# Substitutions in an antibody Fv against a Streptomyces VOC family protein

The target was a VOC family protein from Streptomyces: MTILKTYARLWTDDLDHALPLLEQLTGEQPHLRLAFEKVGLAAIGDFLVIAGPAEERAKYGHASATVVVEDLDALQATLVAAEATITTPVTDGPTGRFLYARHADGAGVEYVEWNRQLVGRLIRA

Starting heavy and light chains, each numbered sequentially: VH: EVQLQQSGPELVKPGASVKISCKASGYNFLNSSMNWMKQSPEKSLEWIGEIIIAIEEVTDNQKFKAKATLTVDKSSSTAYMQLKSLTSEDSAVYYCARSRMDYWGQGTSVTVSS VL: DIVLTQSPASLAVSLGQRATISCRASESLENRPGARLQWYQQKPGQPPKVLIYATSNLASGVPARFSGSGSGTDFSLNIHPVEEDDIAMYFCQQETYKTNTFGGGTKLEIK

Computed backbone of the complex, before any changes:
Amino acid sequence: MTILKTYARLWTDDLDHALPLLEQLTGEQPHLRLAFEKVGLAAIGDFLVIAGPAEERAKYGHASATVVVEDLDALQATLVAAEATITTPVTDGPTGRFLYARHADGAGVEYVEWNRQLVGRLIRA
Amino acid sequence: EVQLQQSGPELVKPGASVKISCKASGYNFLNSSMNWMKQSPEKSLEWIGEIIIAIEEVTDNQKFKAKATLTVDKSSSTAYMQLKSLTSEDSAVYYCARSRMDYWGQGTSVTVSS
Amino acid sequence: DIVLTQSPASLAVSLGQRATISCRASESLENRPGARLQWYQQKPGQPPKVLIYATSNLASGVPARFSGSGSGTDFSLNIHPVEEDDIAMYFCQQETYKTNTFGGGTKLEIK
């Protein structure tokens, strides 16, 4: 269940409005950009930017971080043993599988197991 | 129910090209990838490559890079593999399988004969 | 590329006994991010079916008499007790972020 990357989540109306500052601050271009449901997503540096109408992006506001792991099943077992609540069960997404958990202390986190080919972007970047 | 329906058998001449389709149903096509495999008679399975559908990015087995081209049509939930410059060594059954290979298509037989 | 060598190539086992199939990787899968080893069953005229993923996790709907183990370069699939329905080819498969290869297969028969 190795943690490969941790992203701080940011919410905005429009990716094209938000990205120029993050490109300047990180010195990087997004290493992943896609549409998912009714929001746009961009991964840049250690940020995951979630863009869309206020109502749509609010659906993602319960989690402050997205954590990419090698083994989501092993991670889920660890979370449950630590008395976390799984608030969204393991679900297929465009880059891999994900779940949402609320830790016993109240922290909300998305955990993601990326497609193995995309993992290479994290290891080599 | 997840289903991957592949196109039918192909009988072709050396030097030709074929395009095999894999139509997905029963799940969100964009929330997955598609793998392609070759299985020759009496031989092990070989991974040809994978396309991550939402971003249309392909990762190839280097052995097949000049042979196979992977594409998708998102609007029809269909993945494609084109095989070119066919020889008798390309005669095999070809499979598609979605992310983590938990569901596979039924296979497409390609026979290259003179 | 990581070559997977399965042994034996063919195996005949009495009903109710244990079948053990080995898969050896040409390079260690340990400390390779994203590395996973899977086992598949393939019956004649059918596509492969996943049995075990990530070394030892049983896939949905697969009976508990199938189990997987191993680490580094050495991995095993165990079937105990062997049933008539288990007559098939068995393949190991590895994936890393760079490579994806299959073993040569093992044919299981009932003697």

All structures and outcomes were computed rather than measured, with each effect judged by comparing predicted interfaces.

## Heavy Glu50Arg + Arg100Thr + light Tyr53Arg + Tyr97Phe

Heavy Glu50 hydrogen-bonded to target Asn115 and touched Gln117, while heavy Arg100 lay against target Arg97. Light Tyr53 hydrogen-bonded to target Asp73, and light Tyr97 rested on target Gly120 and Ile123. Replacing them together made predicted binding much weaker, and the starting sequence remained the working design. The mutant could not be placed reliably. Added arginines may suit this arginine-rich surface poorly, but no single substitution could be blamed.

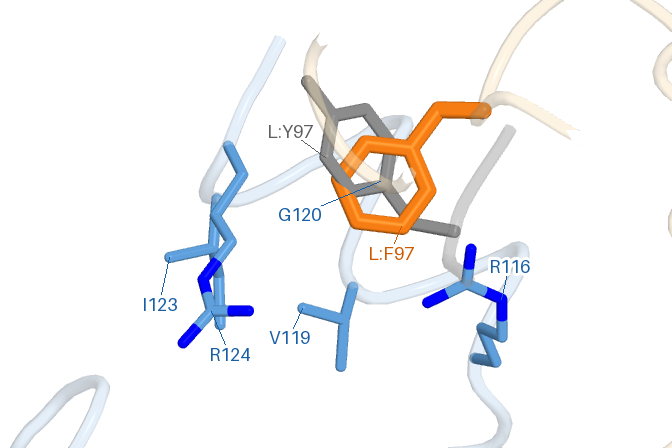
Light Tyr97Phe near target Arg116, Gly120 and Ile123, with the old side chain gray, the new one orange and target residues blue. Throughout, dashed lines are the polar contacts of just the one model drawn; some don't hold up in repeat predictions, and the text doesn't count them.

## Light Glu95Pro

Light Glu95, in CDR-L3, formed a salt bridge with target Arg116. With proline there, the modelled interaction got weaker, so the glutamate stayed. Proline still touched Arg116 but could not pair with its charge. Light Arg36 gained a salt bridge to target Asp71, while hydrogen bonds to target Glu70 and Asp73 disappeared. Lost charge and a constrained backbone probably both mattered.

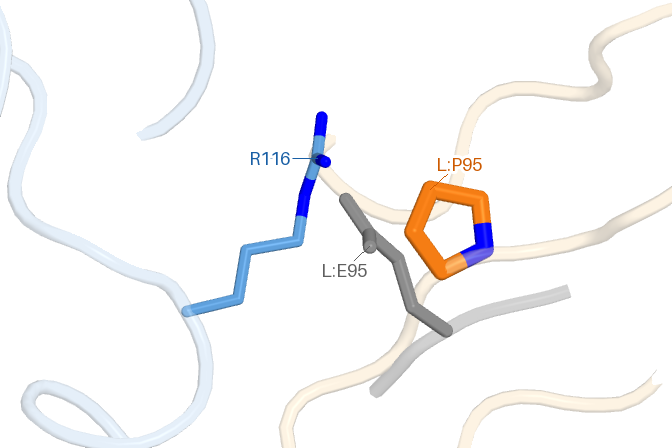
Light Glu95Pro beside target Arg116.

## Heavy Ile52His

Heavy Ile52, in CDR-H2, lay against target Asn115 and Leu118. Predicted binding was much weaker with histidine, and the mutant was dropped. The ring touched the same residues, but heavy Glu50 lost its hydrogen bond to Asn115. A flat, polar ring probably fitted against the leucine less well than an aliphatic side chain and disturbed the neighboring bond.

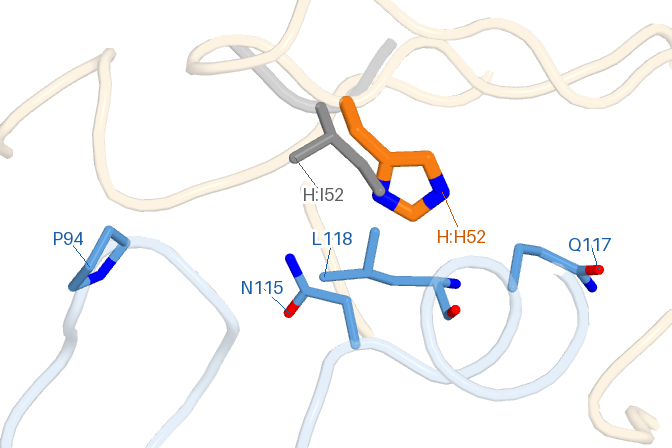
Heavy Ile52His among target Pro94, Asn115, Gln117 and Leu118.

## Light Tyr97His

Light Tyr97 reached from CDR-L3 to target Gly120 and Ile123. This substitution weakened the modelled interaction and was set aside. Histidine kept those contacts, but CDR-H2 exchanged contacts with target Asn115 for new ones with Gln117, and light Gly34 lost its backbone hydrogen bond to target Glu70. In these surroundings, the smaller ring seemed to let the Fv settle less favorably.

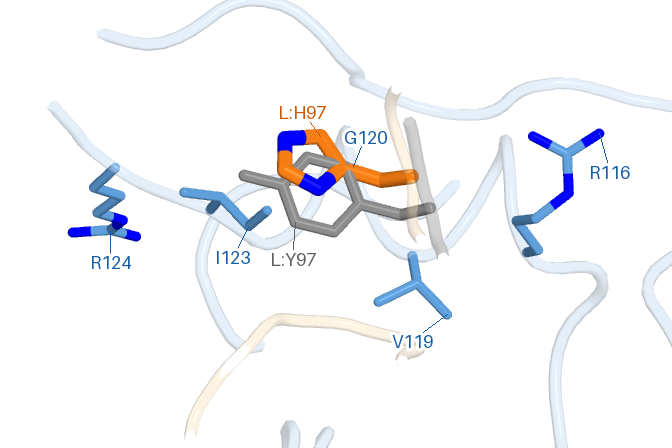
Light Tyr97His near target Arg116, Gly120 and Ile123.

## Heavy Ser32Thr

Heavy Ser32, in CDR-H1, only grazed target Gly93 and Pro94. Threonine gave weaker predicted binding, and serine was retained. The contacts were unchanged and offered no explanation.

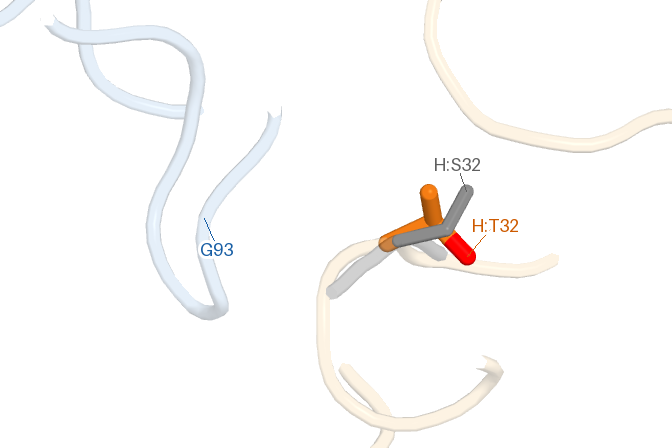
Heavy Ser32Thr beside target Gly93.

## Heavy Asn31Gly + Ser33Asn + Arg100Leu + light Tyr97Leu

Heavy Asn31 rested on target Asp92 and Gly93, and heavy Ser33 brushed target Asn115. Heavy Arg100 still met target Arg97, and light Tyr97 target Gly120 and Ile123. The modelled interaction became far weaker, leaving the working design unchanged. No dependable binding arrangement emerged, so any benefit from removing the like-charged arginine pairing could not be separated from the other changes.

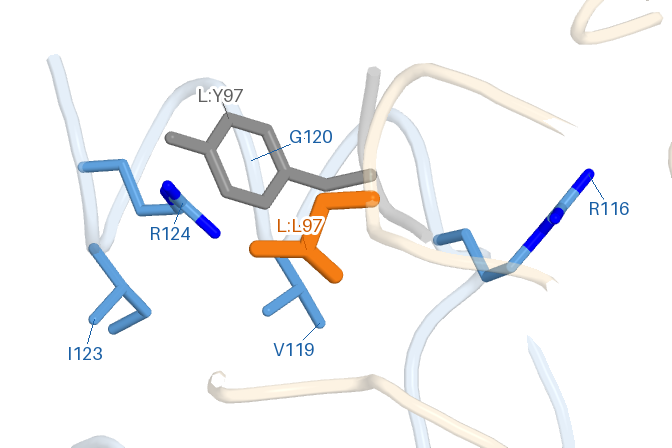
Light Tyr97Leu near target Arg116, Gly120 and Ile123.

## Heavy Asn31His

This mutant altered only heavy Asn31, which sat against the target loop at Asp92 and Gly93. Predicted binding was much weaker, and asparagine stayed. The Fv no longer had a well-defined position on the target, suggesting that this loop needed the particular size and polarity of the amide.

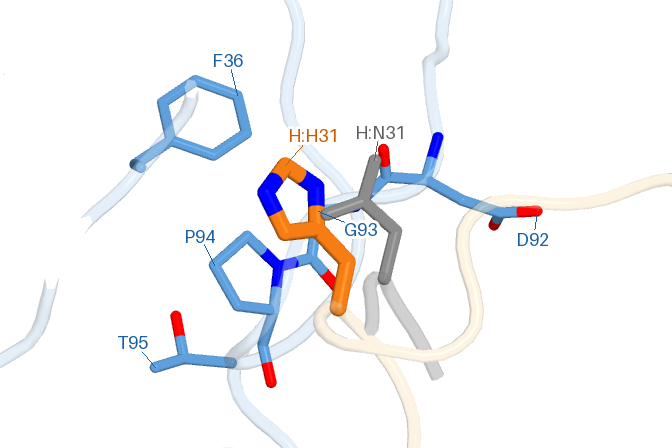
Heavy Asn31His, laid onto the earlier design's pose, near target Asp92, Gly93 and Pro94.

## Heavy Asn31Asp + Ser33Thr + light Gly34Ser + Lys98Arg

Heavy Asn31 touched target Asp92 and Gly93, and heavy Ser33 lay at the edge of target Asn115. The backbone of light Gly34 hydrogen-bonded to target Glu70, whereas light Lys98 had no lasting contact. The combination greatly weakened the modelled interaction and was discarded. Its placement was uncertain. Repulsion between heavy Asp31 and target Asp92 was plausible, but was not tested alone.

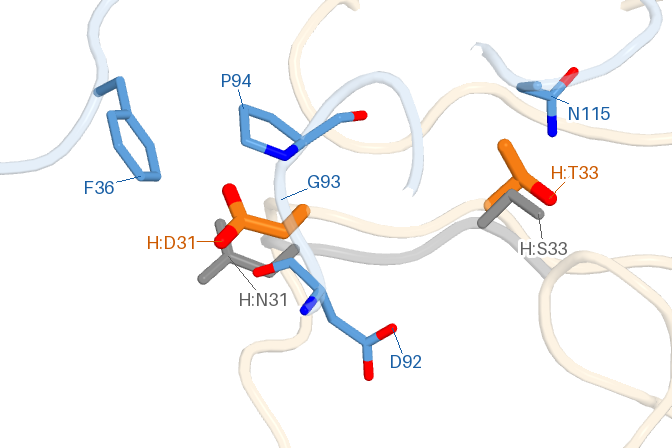
Heavy Asn31Asp + Ser33Thr, laid onto the earlier design's pose, near target Asp92, Gly93 and Asn115.

## Light Thr96Asp

Light Thr96, in CDR-L3, made only glancing contact with target Arg116. Aspartate made predicted binding stronger, and this mutant became the working design. Asp96 merely brushed target Arg116 and Gln117, but the contacts around it shifted. Heavy Trp47 reached target Gln117, and light Tyr97 left target Gly120 and met Glu70 and Arg116. Light Pro33 lost target Ile123, and light Tyr53 its bond to target Asp73. Negative charge near Arg116 probably helped, even without a salt bridge.

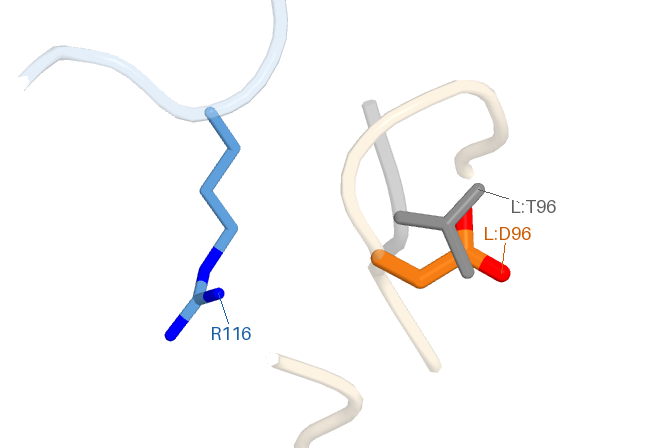
Light Thr96Asp beside target Arg116.

## Light Pro33Ile

Light Pro33, in CDR-L1, now lay against target Arg124. The modelled interaction got weaker with isoleucine, so proline was kept. Isoleucine made the same contact, leaving the cause unclear, although proline may have helped hold the loop's shape.

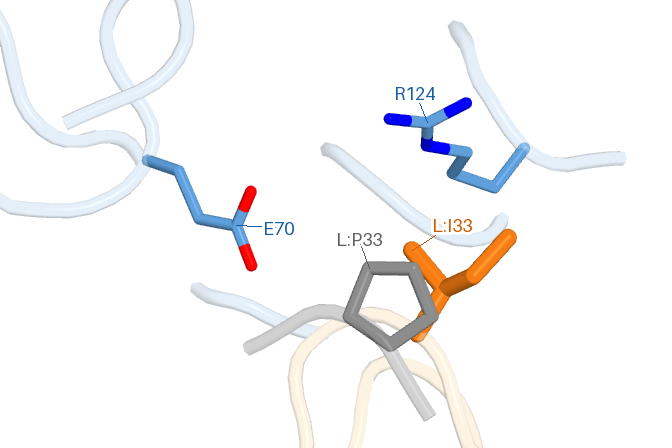
Light Pro33Ile near target Glu70 and Arg124.

## Light Asn31Leu

Light Asn31, also in CDR-L1, had no consistent contact with the target. With leucine, predicted binding was stronger, and the substitution joined the working design. Leucine made no consistent contact either, so any effect was presumably indirect, perhaps through loop conformation.

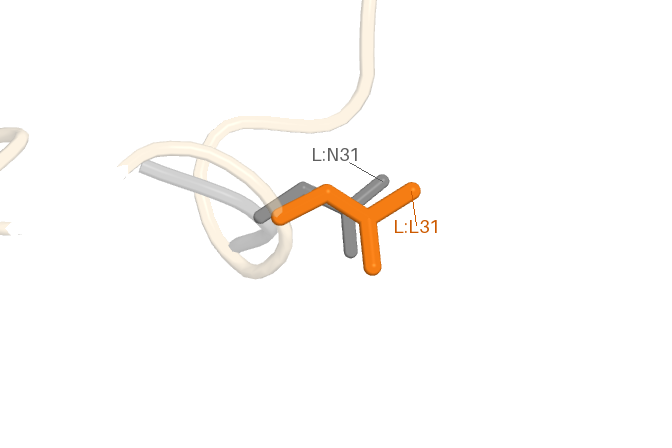
Light Asn31Leu, with no target residue close enough to be drawn.

## Light Asp96Tyr

Light Asp96 sat at the fringe of target Arg116 and Gln117. Exchanging it for tyrosine weakened the modelled interaction, and aspartate remained. Tyrosine touched those residues just as lightly. Light Tyr97 lost its packing against target Glu70 and regained Gly120, while light Lys98 reached target Gln117 and Gly120. Aspartate had now outperformed both threonine and tyrosine, supporting the inference that charge mattered here.

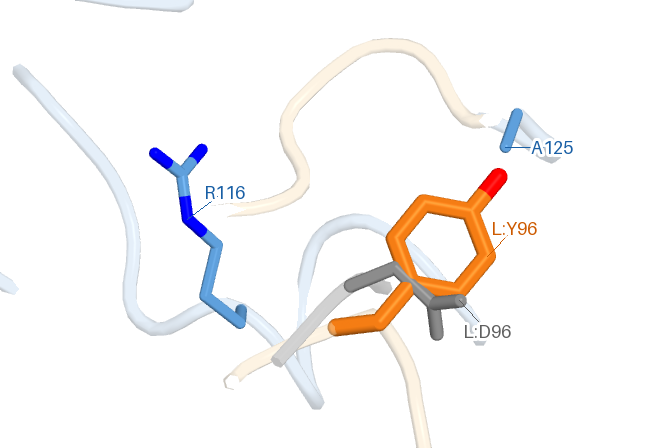
Light Asp96Tyr near target Arg116 and Ala125.

## Heavy Ile55Leu + Glu57Ile + light Glu30Asp + Tyr97His

In CDR-H2, heavy Ile55 skimmed target Leu32, Arg33, Leu34 and Leu118, and heavy Glu57 formed a salt bridge with target Arg121. Light Glu30 had no persistent contact. Light Tyr97 hydrogen-bonded to target Glu70 and lay against Arg116, Val119 and Arg124. The modelled interaction got stronger, and the whole set was carried forward.

Heavy Leu55 settled against target Leu32, Leu34 and Leu118, plausibly because its different branching fitted this hydrophobic patch. Heavy Ile57 replaced the salt bridge with packing against target Arg121, and light Asp30 still made no persistent contact. Light His97 kept the bond to target Glu70 and added one to Arg124, while heavy Ser33 gained a hydrogen bond to target Asn115. Histidine at light 97 had weakened predicted binding in the starting design, so either its new surroundings suited it or the other substitutions outweighed its cost.

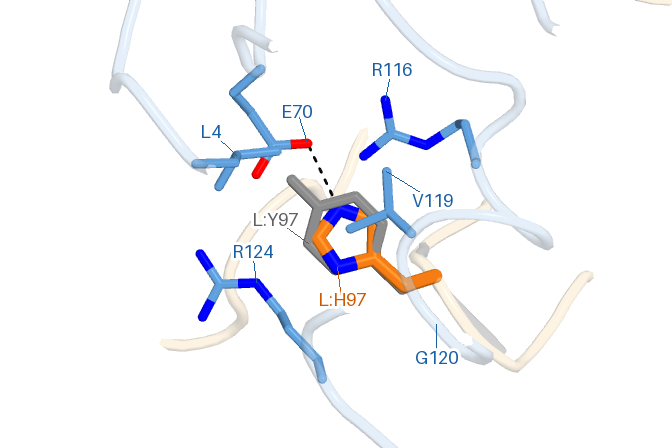
Light Tyr97His among target Glu70, Arg116, Val119 and Arg124.

## Heavy Asn31His + Ser33Leu + Ala54Ile + Thr59Asn

Heavy Asn31 now hydrogen-bonded to the backbone of target Asp92, and heavy Ser33 to target Asn115. Heavy Ala54 touched target Pro94, and heavy Thr59 target Gln117. Predicted binding was far weaker, and the mutant was not kept. It had no reliable position on the target. Asn31His had done the same alone and may have been sufficient, although the larger residues at heavy 33 and 54 could also have crowded the interface.

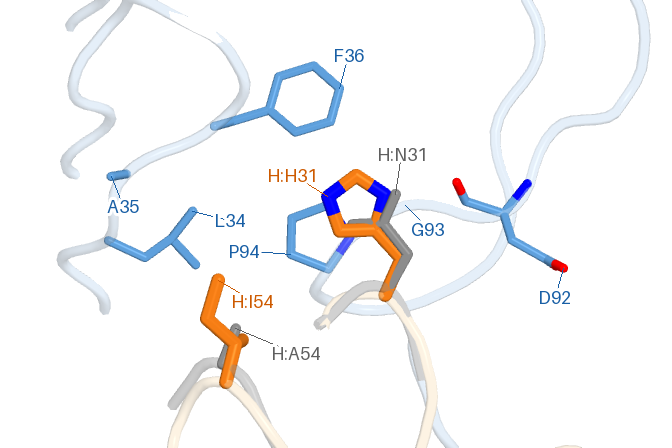
Heavy Asn31His + Ala54Ile near target Leu34, Phe36, Asp92 and Pro94.

## The final design

The best design carried heavy Ile55Leu + Glu57Ile and light Glu30Asp + Asn31Leu + Thr96Asp + Tyr97His. Its predicted binding was much stronger than at the start, and its interface was modelled with confidence.

Final sequences: VH: EVQLQQSGPELVKPGASVKISCKASGYNFLNSSMNWMKQSPEKSLEWIGEIIIALEIVTDNQKFKAKATLTVDKSSSTAYMQLKSLTSEDSAVYYCARSRMDYWGQGTSVTVSS VL: DIVLTQSPASLAVSLGQRATISCRASESLDLRPGARLQWYQQKPGQPPKVLIYATSNLASGVPARFSGSGSGTDFSLNIHPVEEDDIAMYFCQQEDHKTNTFGGGTKLEIK

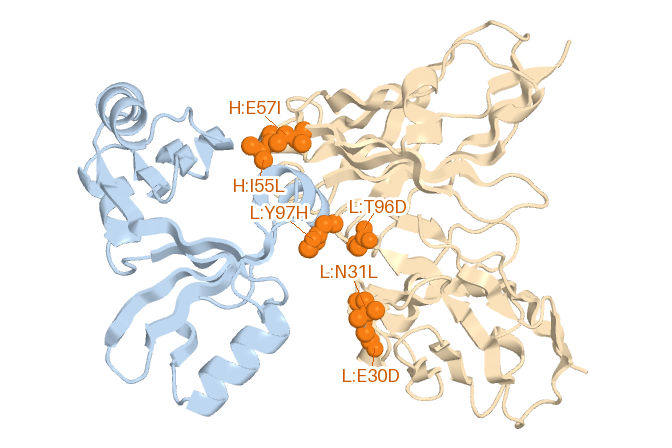
The whole final complex, with the target pale blue, the binder pale orange and side chains that differ from the start as orange spheres.

## What the target wants from a binder

At the target's Asp92–Pro94 loop, the predictions favored asparagine at heavy 31 and serine at heavy 32. Heavy Arg100 also formed a salt bridge with target Asp92 in the final model, despite lying near target Arg97. Target Asn115 was served by hydrogen bonds from heavy Ser33 and Glu50, and target Leu32, Leu34 and Leu118 by aliphatic side chains, with Leu55 reaching the whole patch and Ile52 meeting Leu118.

Around target Arg116, the predictions favored acidic residues at light 95 and 96. They also favored proline at light 33, beside target Arg124, and leucine at light 31, away from direct contact. Light His97 linked target Glu70 and Arg124, but like heavy Leu55 and Ile57 it was supported only as part of a combination.

The predictions argued against histidine at heavy 52, proline at light 95, tyrosine at light 96 and disturbing heavy Asn31, since every mutant that replaced it lost a well-defined position on the target.